# Designing a minibinder for the DIX domain of DVL-1

The binder covers a patch of strands and loops on the DIX domain of human dishevelled homolog DVL-1, where acidic side chains lie among phenylalanines and valines.

Target sequence: MAETKIIYHMDEEETPYLVKLPVAPERVTLADFKNVLSNRPVHAYKFFFKSMDQDFGVVKEEIFDDNAKLPCFNGRVVSWLVLAE

Starting binder, 92 residues: GPPKSVEIFLSGRRYRLRFISPNTVELRPIPEGSNEPNQAKEITKEELLAVLRKKRAEEGTIDVILKGEIRRISFDELISAVENGDDAILSQ

This is the structural model for those sequences.
């Protein structure tokens, strides 16, 4: 039974949120994440994700393609939602 | 005014750095031979400086883009420019 944990931070809030998706980590997409945020105006946010750069190491990567796979580390996706503008 | 920026090469990979706030650097990889928009990445200014200082211990000089041409400068010059906002290297 496949599961992906997403830890996400909202804007300036200190405490992150956790959601669990019934999707394997290698297949989880931005659309899958947006679908579990039904009580939020997801269209108002930029979505940043913990990612890895060959030269700079850990970075925050903006993803806006709903079909893009999310970077996942040890079964966990770490995200930051930032109000656009 | 527009954010200060610089393009640098690390291990043959080209990056545009834009200093979008006092603590935040937009990092954009620039692929060779591609016109596709690069997805933006962000790091802190402190994280950028830590990486530059680590690379300085390994190499001493770094290639940057100045006025459309590749120029080799010392890591010390780049680090100082990042710390102080030097317009000679960090330009629009």
């Amino acid at each position: 039974m496949a599961e992906t944990k997403i830890i996400y931070h909202m804007d300036e809030e200190e405490t992150p949120y956790l959601v669990k998706l019934p999707v394997a980590p290698e297949r989880v997409t931005l659309a899958d994440f947006k679908n579990v945020l039904s009580n939020r105006p997801v269209h108002a946010y930029k979505f940043f994700f913990k990612s890895m750069d060959q030269d700079f190491g850990v970075v925050k990567e903006e993803i806006f393609d709903d079909n893009a796979k999310l970077p996942c580390f040890n079964g966990r996706v770490v995200s930051w939602l930032v109000l656009a503008e | 005014g527009p954010p200060k920026s610089v393009e640098i090469f690390l291990s043959g990979r080209r990056y545009r750095l834009r200093f979008i706030s006092p603590n935040t650097v937009e990092l954009r990889p620039i692929p060779e031979g591609s016109n596709e928009p690069n997805q933006a990445k962000e790091i802190t200014k402190e994280e950028l400086l830590a990486v530059l200082r680590k690379k300085r211990a390994e190499e001493g000089t770094i290639d940057v883009i100045l006025k459309g041409e590749i120029r080799r400068i010392s890591f010390d010059e780049l680090i100082s420019a990042v710390e102080n906002g030097d317009d000679a290297i960090l330009s629009q």

At the start, binder L10, Y15, L27, I43, L48 and V51 surround target F56. Binder R13 and K41 form salt bridges with target D55 and D53, respectively, while binder A40 and E42 pair their backbones with target E62 and K60.

Each step modifies the current lead, the best design so far. All structures and outcomes are computed predictions, untested by experiment.

## L to Y at position 10

Q: True or false: L to Y at position 10 is predicted to outperform the starting design.

A: False, it is predicted to underperform. In the binder's first strand, tyrosine touches target D55 and F56, as leucine does. However, binder R13 and Y15 lose hydrogen bonds to target Q54 and D53, and binder I43 leaves target F56. The larger ring may crowd its neighbours.

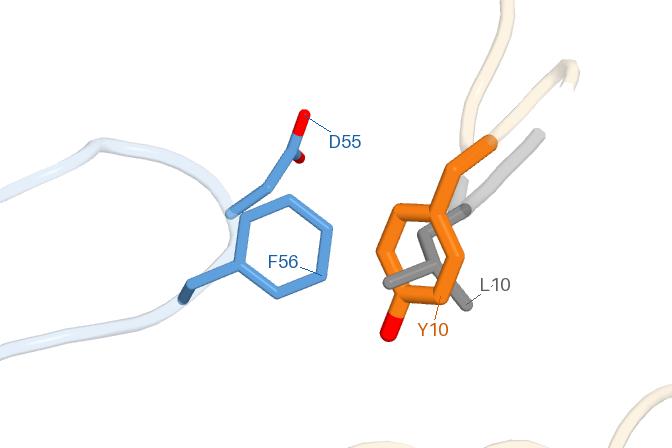
L to Y at position 10, with the old side chain gray, the new one orange, and target D55 and F56 blue. Here and below, any dashes link polar atoms that lie close in one sampled model; the text counts only contacts that most of the models share.

## L to N at position 10, K to E at position 41

Q: Do L to N at position 10 and K to E at position 41 weaken the predicted interaction?

A: Yes, greatly. Binder L10's contact with target F56 and binder K41's salt bridge to target D53 give way to an uncertain placement. Lost hydrophobic surface and repulsion between acids are both plausible causes, but this step cannot separate them.

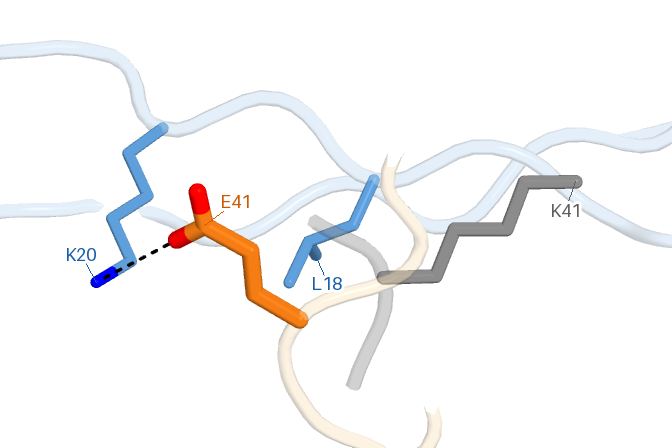
K to E at position 41 with target L18 and K20, the old binder overlaid on the new pose.

## L to W at position 27, Q to S at position 39

Q: Is binding expected to be better or worse after L to W at position 27 and Q to S at position 39?

A: Much worse, apparently. In the current lead, L27 in the third strand meets target F56, and Q39 in a loop meets target F64. The variant has no reliable bound arrangement, so its contacts cannot show which replacement is responsible.

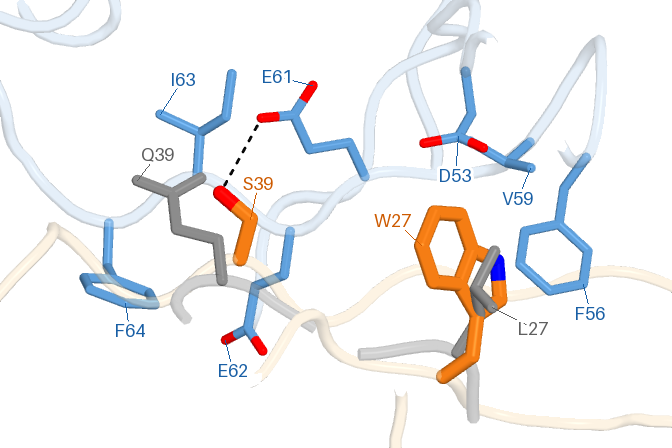
L to W at position 27 and Q to S at position 39, with target residues including F56 and F64.

## L to M at position 27

Q: If we make L to M at position 27, do we lose predicted affinity?

A: Yes, it falls sharply. Leucine rests against target F56, whereas the methionine variant cannot be placed with confidence. Both are hydrophobic, which suggests that leucine's branched shape matters here.

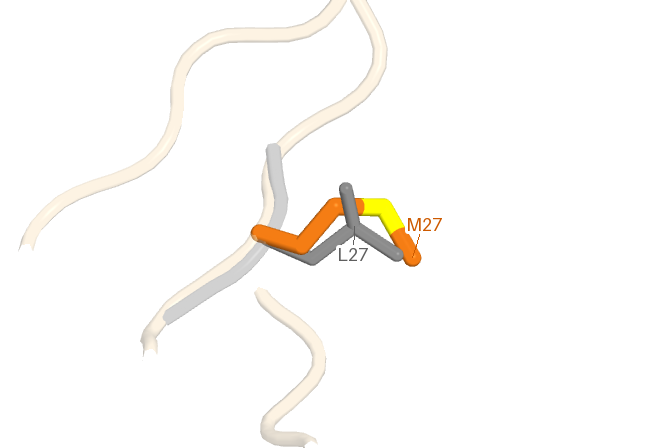
L to M at position 27, the old binder overlaid on the new pose, with no target residue near enough to draw.

## E to D at position 42

Q: Is E to D at position 42 neutral for predicted binding?

A: No, it is highly detrimental. Binder E42, in the fourth strand, lies against target F48 and shares a backbone hydrogen bond with target K60. With aspartate, no dependable pose emerges. The charge is unchanged, so the shorter side chain may offer the ring too little nonpolar surface.

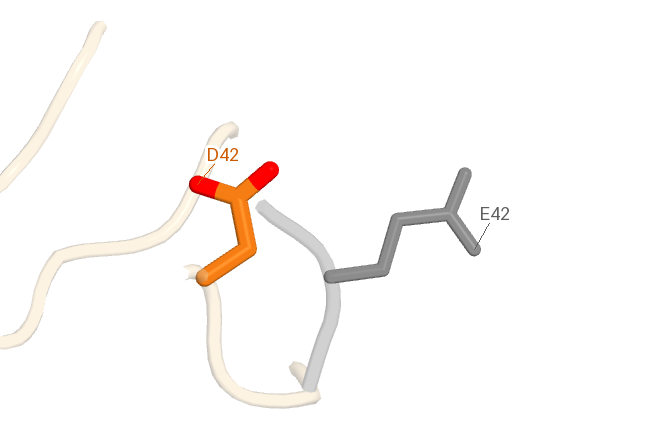
E to D at position 42, the old binder overlaid on the new pose, with no target residue in range.

## Q to F at position 39

Q: Is the binder predicted to bind better with Q to F at position 39?

A: No, worse. This loop residue trades target F64 for D53 and V59, and the binder shifts. Binder R13 gains a salt bridge to target D53 but loses target Q54, while binder L10 leaves target D55. The ring seems to favor a different, poorer fit.

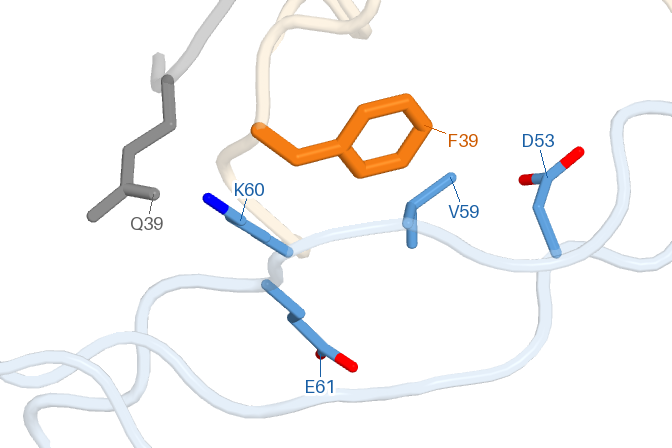
Q to F at position 39 with target D53, V59, K60 and E61, the old binder overlaid on the new pose.

## E to P at position 32

Q: True or false: E to P at position 32 is predicted to outperform the current lead.

A: True, and this variant becomes the current lead. Neither residue touches the target consistently, so contacts do not explain the gain. Proline may stiffen this binder loop, or removing a negative charge may suit the acidic site.

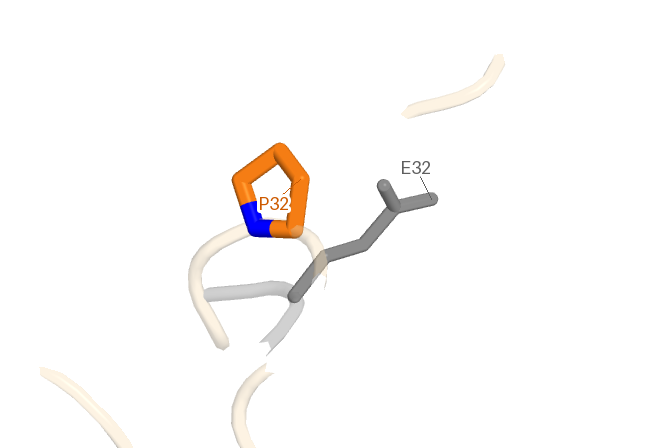
E to P at position 32, with no target residue close enough to show.

## P to K at position 29

Q: Does P to K at position 29 weaken the modelled interaction?

A: Yes, it weakens it. Proline, in the binder's third strand, makes no lasting target contact, while lysine hydrogen-bonds to target Q54. But binder A40 loses its backbone bond to target E62, and binder K41 its salt bridge to target D53. Binder E36 also approaches the like-charged target E61. These costs probably outweigh the gains.

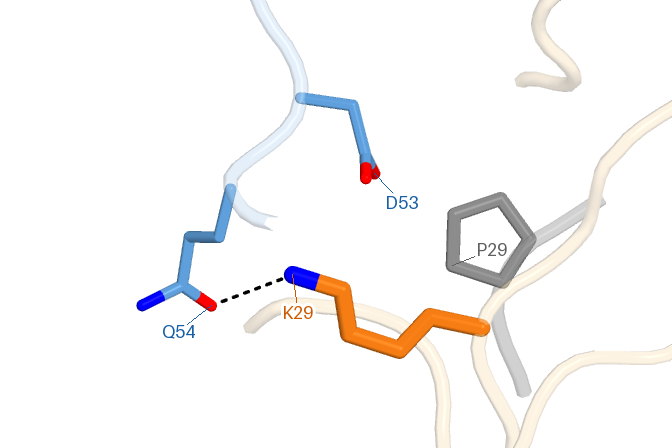
P to K at position 29 beside target D53 and Q54.

## E to L at position 42

Q: Is the binder expected to bind better or worse after E to L at position 42?

A: Better, and the replacement is carried forward. Leucine keeps both the contact with target F48 and the backbone bond to target K60. Nearby, binder K41 takes over from binder Y15 in packing against target D53. A nonpolar side chain likely suits the phenylalanine ring better than an acid does.

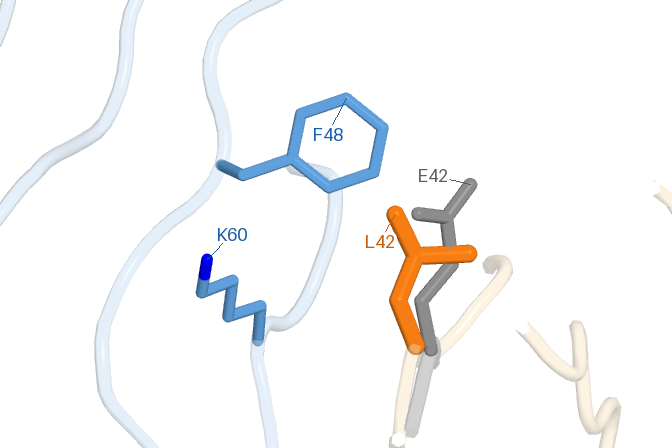
E to L at position 42 beside target F48 and K60.

## L to F at position 17, Q to L at position 39

Q: If we make L to F at position 17 and Q to L at position 39, do we lose predicted affinity?

A: Yes, it falls. Position 17, in the binder's second strand, goes from grazing target F56 to resting against it, and position 39 moves from target F64 to E62 and I63. Binder L10 loses target D55, and binder Y15 and K41 each give up a contact with target D53. Either replacement could be the cause.

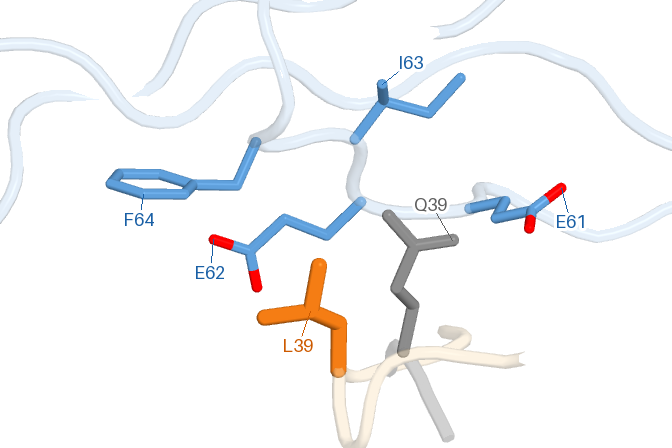
Q to L at position 39 with target E61, E62, I63 and F64.

## N to G at position 38, Q to V at position 39

Q: Are N to G at position 38 and Q to V at position 39 together neutral for predicted binding?

A: No, the pair is beneficial and joins the current lead. Binder position 38 has no stable target contact before or after. Position 39 switches from target F64 to E61, and binder Y15 loses its hydrogen bond to target D53. Flexible glycine beside compact valine may help the loop settle, though neither can be credited alone.

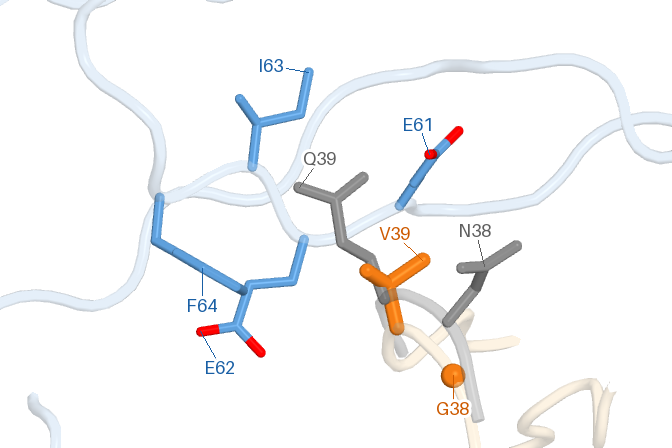
N to G at position 38 and Q to V at position 39, with target E61 through F64.

## K to R at position 55, E to G at position 59

Q: Is the binder predicted to bind better with K to R at position 55 and E to G at position 59?

A: Yes, better, and both are kept. In the binder's first helix, lysine has no regular target partner, whereas arginine forms a salt bridge with target D55. Arginine's broad charged group pairs well with carboxylates. Binder position 59, in a loop, makes no persistent target contact either way. This step alone cannot divide the credit.

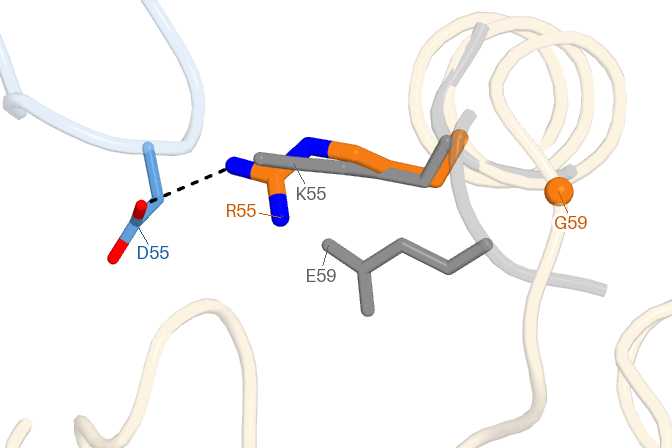
K to R at position 55 and E to G at position 59, with target D55.

## G to E at position 59

Q: True or false: G to E at position 59 is predicted to outperform the current lead.

A: False, it is predicted to underperform, so glycine stays. Because binder R55 remains, this reversal shows that glycine makes its own contribution. Neither residue steadily touches the target, so the reason is unclear, but loop flexibility or reduced negative charge could be involved.

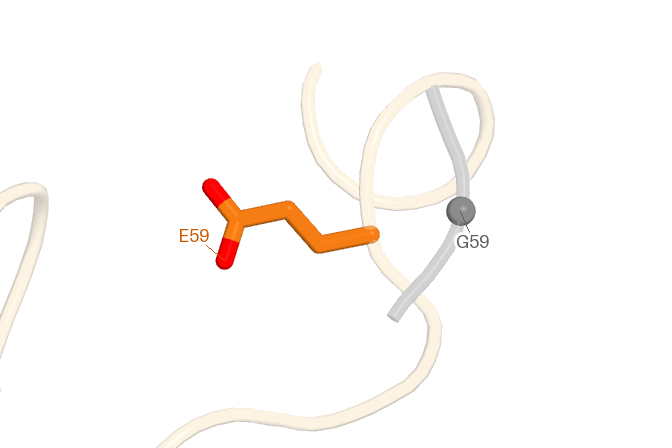
G to E at position 59, with no target residue near enough to appear.

## L to W at position 42

Q: Does L to W at position 42 weaken the predicted interaction?

A: No, it is essentially unaffected, and leucine stays. Tryptophan preserves the contact with target F48 and the backbone bond to target K60, and also reaches target V82. The position apparently has room for a large hydrophobic group without rewarding the extra size.

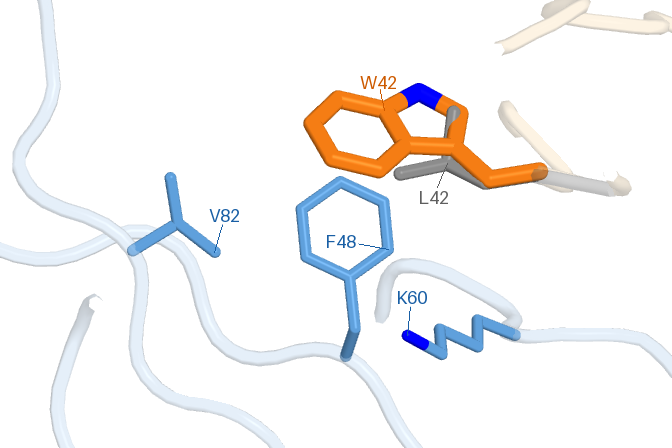
L to W at position 42 with target F48, K60 and V82.

## L to N at position 10, L to D at position 42

Q: Is binding expected to be better or worse after L to N at position 10 and L to D at position 42?

A: Far worse, apparently. Binder N10 still touches target F56 and now hydrogen-bonds to target D53 and D55, but binder D42 loses target F48 and K60. The binder shifts, and its R13 trades target Q54 and D55 for D53. Aspartate's earlier result makes it a suspect, though asparagine may also contribute.

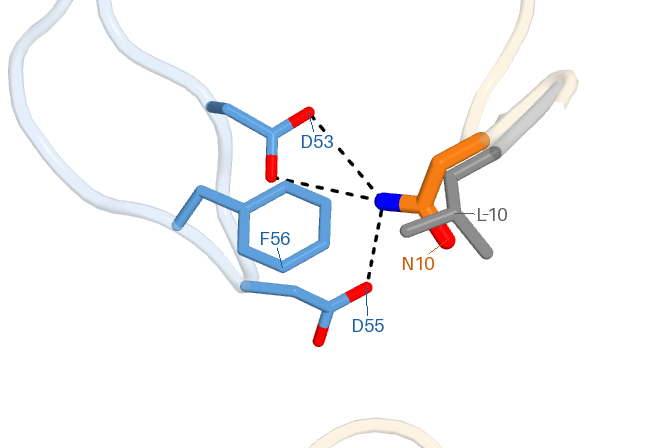
L to N at position 10 with target D53, D55 and F56, the old binder overlaid on the new pose.

## The final design and the target's preferences

The best design carries P32, G38, V39, L42, R55 and G59. It is predicted to bind far better than the start, with a confidently modelled interface.

Final sequence: GPPKSVEIFLSGRRYRLRFISPNTVELRPIPPGSNEPGVAKLITKEELLAVLRKRRAEGGTIDVILKGEIRRISFDELISAVENGDDAILSQ

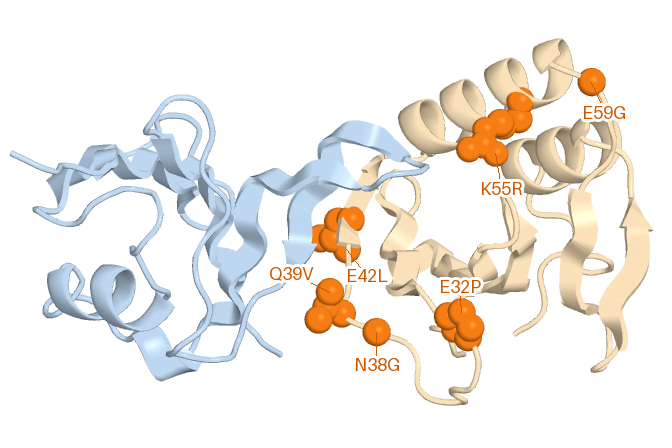
The final complex, target pale blue and binder pale orange, with side chains that differ from the start as orange spheres.

The predictions favor a hydrophobic pocket around target F56, built from binder L10, Y15, L27, I43, L48 and V51. Beside it, they favor positive side chains facing the acids: binder R13 and R55 at target D55, and binder K41 at target D53.

They also favor backbone pairing from binder positions 40 and 42 to target E62 and K60, with leucine or tryptophan at position 42 covering target F48. In the binder's loops, they prefer P32 and G59 to glutamates, and G38 with V39 as a pair.

The changes to avoid in the binder, by these predictions, are disturbing the leucines at positions 10 and 27, putting aspartate at 42 or phenylalanine at 39, and gaining a hydrogen bond at the expense of existing backbone pairing and salt bridges.